The target, a lasso peptide biosynthesis B2 protein from Rhodobacterales: MRALTLLKQPARRRRLVAEALRELLRAWWTVRFKPFRSYAGDLGHAHAGAHSTTDLHGDLELLRDVKWAIGAVNRTFFGRFTCLMQGMAGKAMLNRRGVENTLILGAKMNRAGEGSDAEGMAAHAWLNVGPVVLLGGEAMAGYVPVTSYHSARPVEV

The starting design, a 64-residue minibinder: MSKKEKFIEKVAKSGNGKDKKSVKKGYDLLAEYIENPEAISKFSPEEILEIKELLHLIFIKRQQ

This is the structural model for those sequences.
Amino acid sequence: MRALTLLKQPARRRRLVAEALRELLRAWWTVRFKPFRSYAGDLGHAHAGAHSTTDLHGDLELLRDVKWAIGAVNRTFFGRFTCLMQGMAGKAMLNRRGVENTLILGAKMNRAGEGSDAEGMAAHAWLNVGPVVLLGGEAMAGYVPVTSYHSARPVEV
Amino acid sequence: MSKKEKFIEKVAKSGNGKDKKSVKKGYDLLAEYIENPEAISKFSPEEILEIKELLHLIFIKRQQ
């Protein structure tokens, strides 16, 4: 992201870029240095497989701006933030705004081309807001959902 | 060394010295789940946690 391009963005987008940077750095640090058990409870209510909701709650422009901000920061860091880190960051940003969301973690066996990658197994993460796949949808094909973490809307007053 | 064993070793190394036996247990459980998601109904809470721990280690390996 060039500085002049950022200065031309609406104030909300500029604030979201700063927030996305903070949340991506926090997610990077968390995944690298914390054991899974120490941060899993912060991801939301755990479900087996893919937890689904059908209601879209929230400002569509906000959702686009969150996706854009995370993408902009990740491009600035040459794609160094993984799908899990991006999903965690998006989740934190949406939770702060009371927007319902679900982070889904999936896995697959790497069997294409027998003996290709030699990895045996792969993982992917994607973030849903109701019926919309906000982050990670481009690469989710072929993954079997294993667990998901749902954050509900706050109780209304 | 088999590709499975090489994968397990690589994942365990990425997991900050995680035990290869634990990674192998998680691998076998997760592979069974991927082939048949309905198998989850027979897994104990401890086995489900092993699957989730392995999934986390695979994400860490991708950082490398």

The site on the target is a largely nonpolar stretch of strands that includes L105, A107, M121, A123 and V146. It is bordered by helices carrying F36, R37, Y39, L84 and M85, and by a loop with the acidic D117 and E119. The binder lays its fourth helix across the strands and the helical border, while its second helix meets the strands and its first reaches the loop. Every structure here is a computed model, and every outcome is a prediction drawn from those models, not a measurement.

Round 1 tries R62Q in the binder's fourth helix, and the result is expected to be a stronger binder than the start. Arginine hydrogen bonds to the backbone of target A123, and glutamine keeps that bond while also settling against the residue. Elsewhere, binder P37 picks up target V144, and binder K52 picks up target T147. A shorter, neutral side chain may simply fit better beside this strand. The R62Q design becomes the current lead.

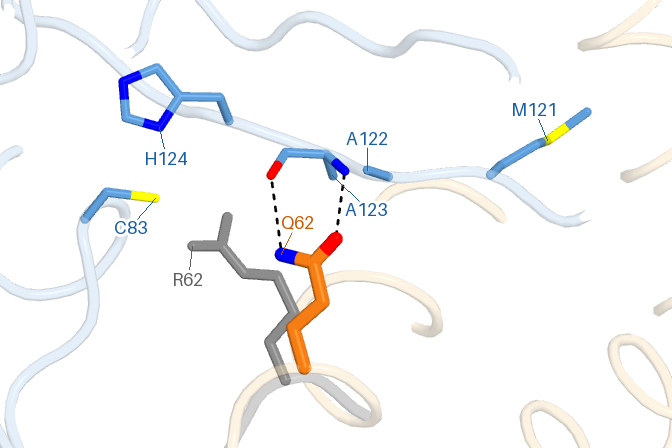
R62Q near target C83 and M121 through H124, with the old side chain in gray, the new one in orange and target residues in blue. These views use one predicted model apiece and draw its polar contacts as dashes; the text follows the consensus of the predictions, so the two can differ.

Round 2, Y33H in the second helix, leaves predicted binding about where it was. The tyrosine lies against target V144, P145 and V146 and hydrogen bonds to the P145 backbone. Histidine gives up the packing against P145 but keeps the rest, so a smaller polar ring seems able to do much the same job. The swap is not kept.

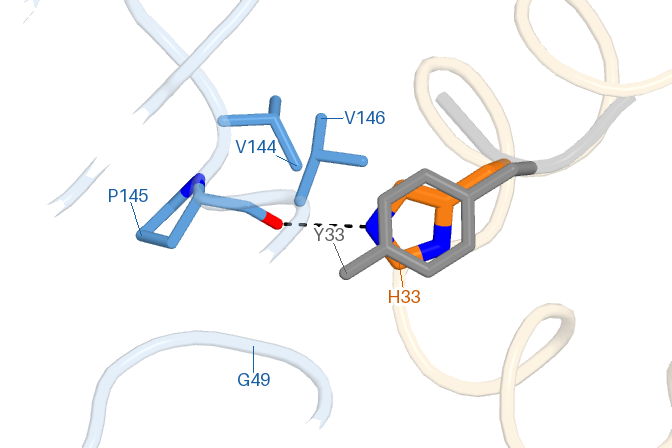
Y33H beside target V144, P145 and V146.

In round 3, L54K in the fourth helix brings a large predicted loss. The leucine only grazes target M121, and the lysine makes no lasting contact. Binder K61 gains a salt bridge to target E119, but in the first helix, K3 lets go of target A118 and F7 loses target G120 and M121. One reading is that L54 helps hold the binder's own helices together, a role that suits a charged side chain poorly.

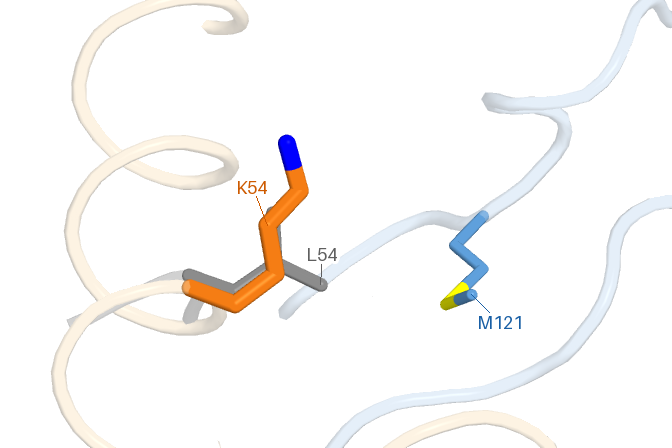
L54K shown with target M121.

Round 4 removes a charge from the fourth helix with E50Q, and the prediction is essentially unchanged. Neither side chain holds a contact with the target, which probably explains the indifference. The current lead still carries R62Q alone.

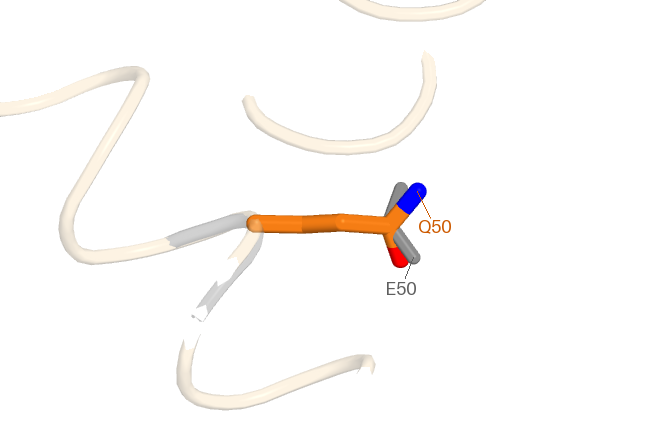
E50Q, with no target residue near enough to draw.

With L55G, round 5 produces what is expected to be a much weaker binder. This fourth-helix leucine rests on target L105, A123 and V146, in the middle of the nonpolar strand surface. With glycine there, the model cannot place the binder reliably, so there are no new contacts to read. Removing the side chain likely leaves a hole in the interface, and glycine's flexibility may also loosen the helix.

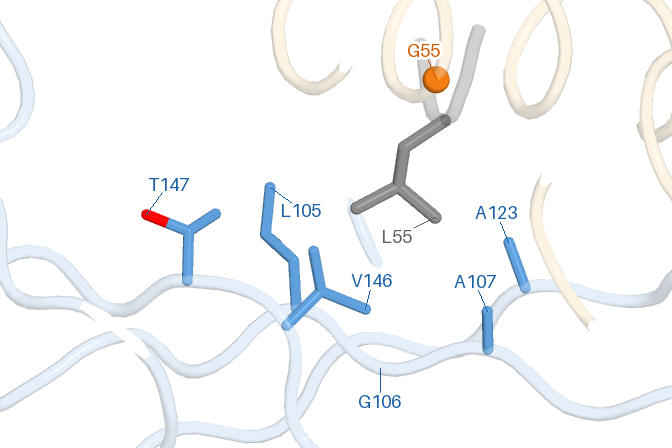
L55G laid onto the current lead's pose, among target L105, A107, A123 and V146.

Round 6 makes the neighboring swap H56I, with neither a predicted gain nor a loss. Histidine touches target V31, F36 and Y39 and hydrogen bonds to Y39, whereas isoleucine keeps only F36. The hydrogen bond appears dispensable, at least when a greasy side chain can lean on the phenylalanine ring instead. H56 stays.

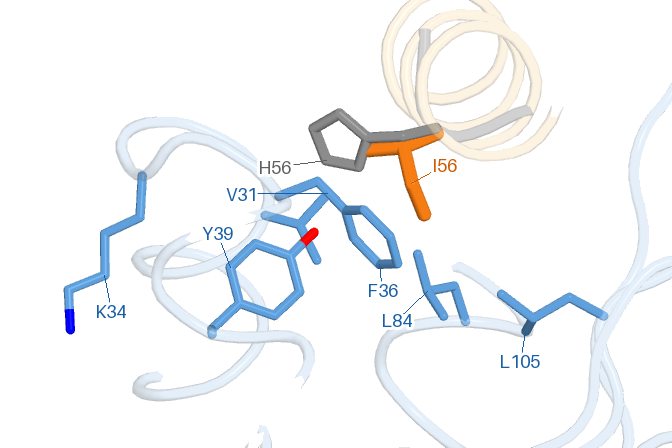
H56I with target V31, F36, Y39, L84 and L105.

Round 7 turns to the first helix with F7L, and the predicted loss is large. Phenylalanine sits against target G120 and M121, while leucine only brushes these and target E119. Binder K10 also loses the salt bridge it makes with target D117 in the current lead, although binder I34 gains target M121. Being hydrophobic is apparently not enough here: the ring's reach and flat face may be what seats this helix against the loop.

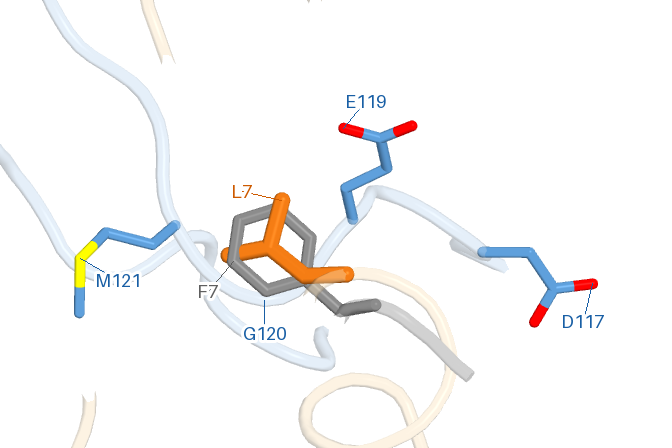
F7L next to target D117, E119, G120 and M121.

K3R, also in the first helix, comes out about even in predicted binding in round 8. Arginine keeps the positive charge and rests on target A118 just as lysine does. The contacts of binder P37 with target V144 and binder K52 with target T147 drop away, which suggests that neither is essential. The swap is set aside.

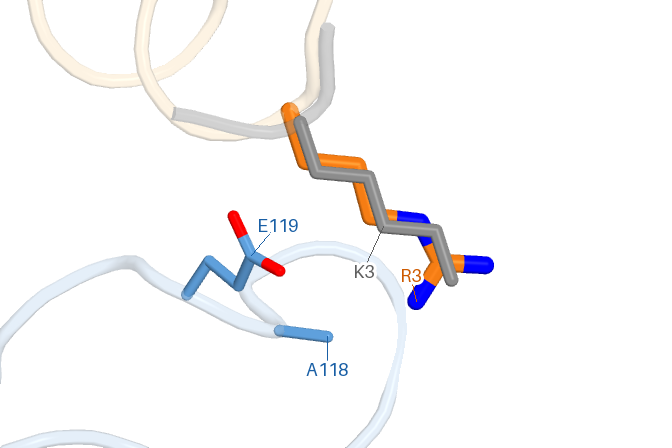
K3R alongside target A118 and E119.

Round 9 tests K61L in the fourth helix, and the variant is expected to bind about as well as the current lead. The lysine's salt bridge to target D117 disappears and leucine finds no stable partner, while binder E53 gains a contact with target F36. Salt bridges near solvent often contribute little because water competes for both charges, and that may be the case here. K61 is retained.

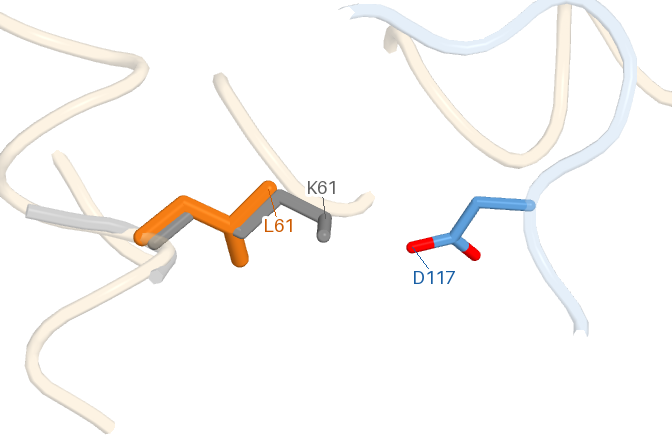
K61L shown with target D117.

In round 10, E53Q in the same helix makes no appreciable difference to the prediction. Glutamate forms a salt bridge with target R37, and glutamine makes only glancing contact with it. This charge pair also seems to add little, and the current lead is unchanged.

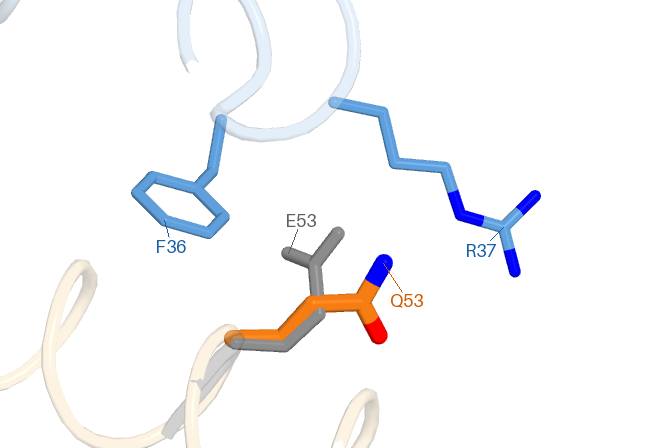
E53Q near target F36 and R37.

Round 11, F59L, is expected to give a weaker binder. From the fourth helix, phenylalanine reaches target L84, L105, A123, H124 and A125. Leucine keeps most of these but falls short of A125, and binder P37 slips off target V144. The likely explanation is that the smaller side chain fills this mostly nonpolar pocket less completely.

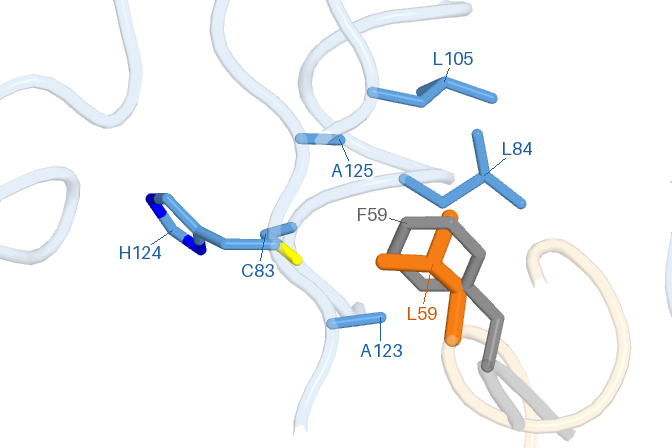
F59L among target L84, L105, A123, H124 and A125.

Round 12 places Q63M near the end of the fourth helix, for a predicted gain. Glutamine touches target T82 and M85. Methionine keeps M85 and trades T82 for target V31 and R32. Its flexible, nonpolar chain plausibly suits a patch formed by valine, methionine and the hydrocarbon stem of an arginine better than an amide does. The current lead is now R62Q+Q63M.

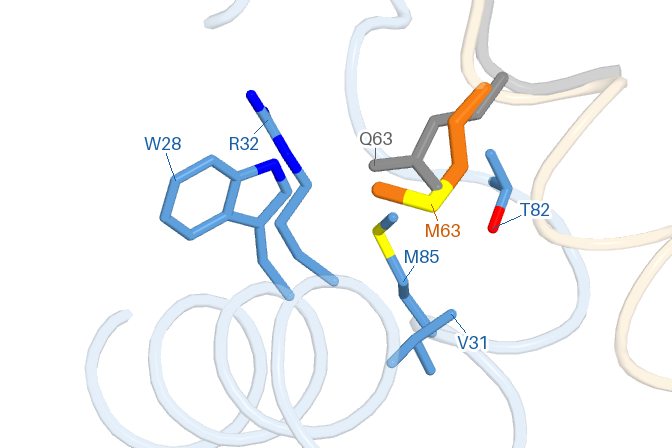
Q63M with target W28, V31, R32, T82 and M85.

Predicted binding holds steady in round 13, with L49Q toward the other end of that helix. Leucine and glutamine both lie against target R37, so this contact does not appear to require a purely nonpolar side chain. The current lead keeps its leucine.

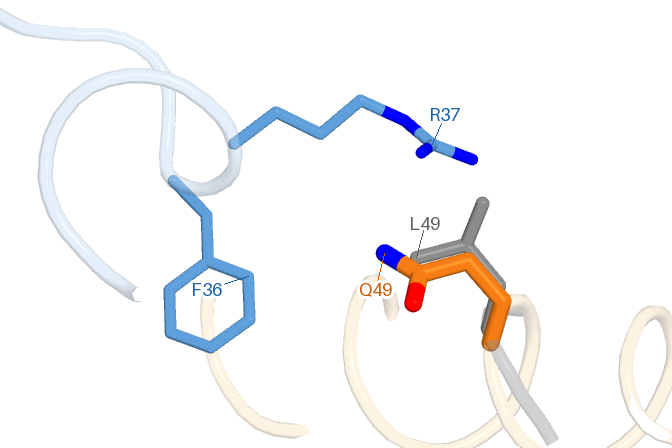
L49Q beside target F36 and R37.

Round 14 shortens an acidic side chain with E53D, and the prediction is again level. Aspartate preserves the salt bridge to target R37 and also nestles against it. Together with E53Q, this suggests that binder position 53 tolerates modest changes in either length or charge. The swap is not carried forward.

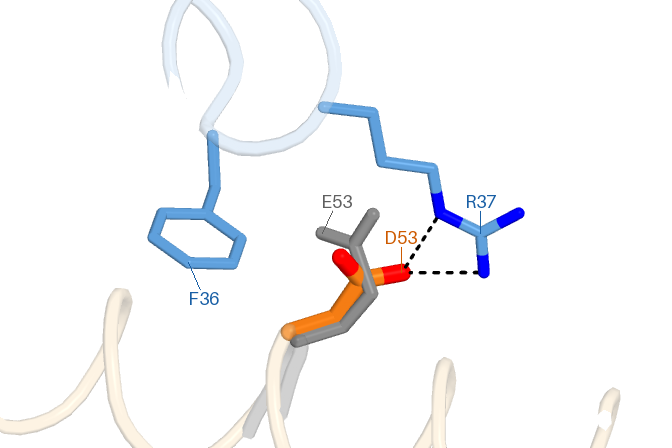
E53D next to target F36 and R37.

I51F, in round 15, gives a predicted loss. The fourth-helix isoleucine hardly reaches target V146, and phenylalanine makes fuller contact with it. However, binder L55 loses target A123, and binder P37 loses target V144. The ring may be making room for itself by nudging its neighbors out of place, so a new contact has to be weighed against what it disturbs.

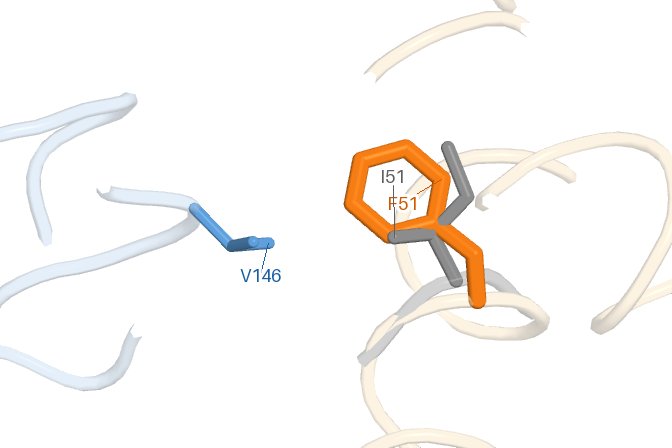
I51F shown with target V146.

Round 16 tries L55W, which is expected to be a far weaker binder. Tryptophan keeps the leucine's partners, adds target G106, A107 and T147, and hydrogen bonds to T147. Binder I34, H56 and I60 also gain contacts, with target M121, Y149 and F36 respectively. Yet binder F7 comes off target G120 and M121, and binder K10 loses its salt bridge to target D117. The bulky ring may shift the binder enough to unseat its first helix. Taken with L55G, this points to a position that needs a side chain of about leucine's size.

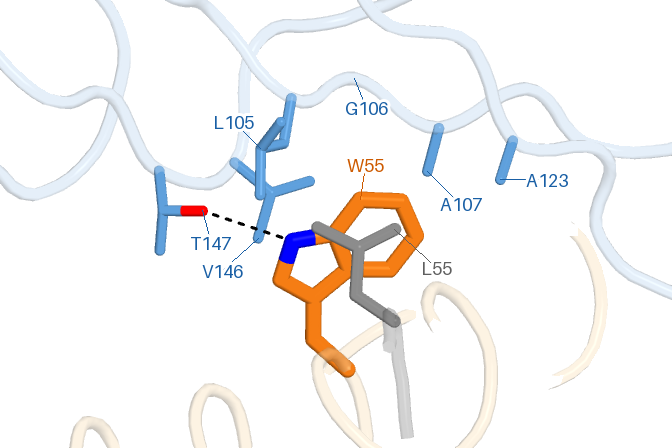
L55W among target L105, G106, A107, A123, V146 and T147.

In round 17, H56E leads to a predicted loss. Glutamate stays against target F36 but gives up the histidine's packing and hydrogen bond with target Y39. Along the same helix, binder L49, K52 and L55 lose target R37, F36 and A123 respectively. Isoleucine also lost Y39, on the earlier lead and at no evident cost, so the likelier problem is a negative charge sitting against an aromatic, nonpolar patch.

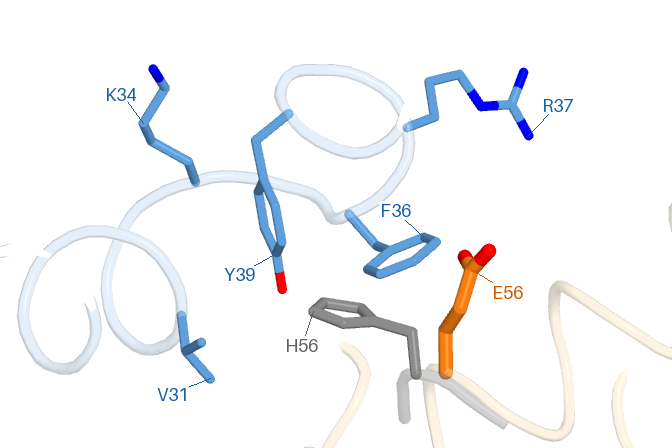
H56E near target V31, K34, F36, R37 and Y39.

The best design overall is R62Q+Q63M, which is expected to be a stronger binder than the start: MSKKEKFIEKVAKSGNGKDKKSVKKGYDLLAEYIENPEAISKFSPEEILEIKELLHLIFIKQMQ

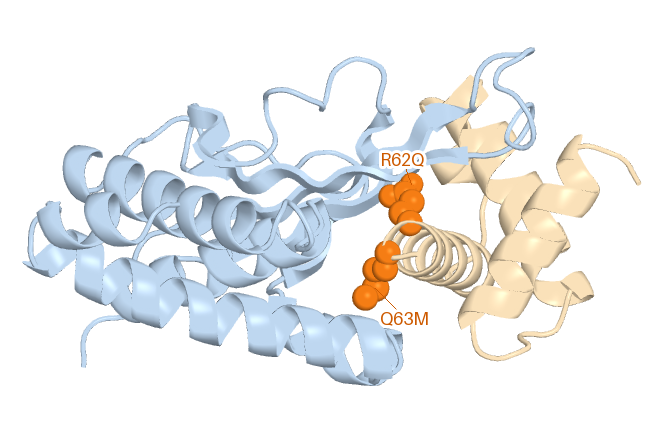
The whole final complex, with the target in pale blue, the binder in pale orange and the side chains from R62Q+Q63M as orange spheres.

For this target, the predictions favor well-fitted nonpolar side chains at the heart of the interface. Binder position 55 wants a leucine-sized residue over target L105, A123 and V146. Phenylalanine is preferred to leucine both at binder position 59, in the pocket around target L84 and A125, and at position 7, against target G120 and M121. Leucine is also worth keeping at binder position 54, probably as internal support. At the end of the fourth helix, the models favor glutamine at 62, hydrogen bonded to the backbone of target A123, and methionine at 63, against target V31, R32 and M85.

There is more freedom at binder positions 3, 33, 49, 50, 53 and 61, where the swaps tried leave predicted binding about the same, even when a salt bridge goes. Position 56 accepts histidine or isoleucine. What the predictions advise against is lysine at 54, glutamate at 56, smaller side chains at 7, 55 or 59, and bulky rings at 51 or 55, even when those rings make new contacts of their own.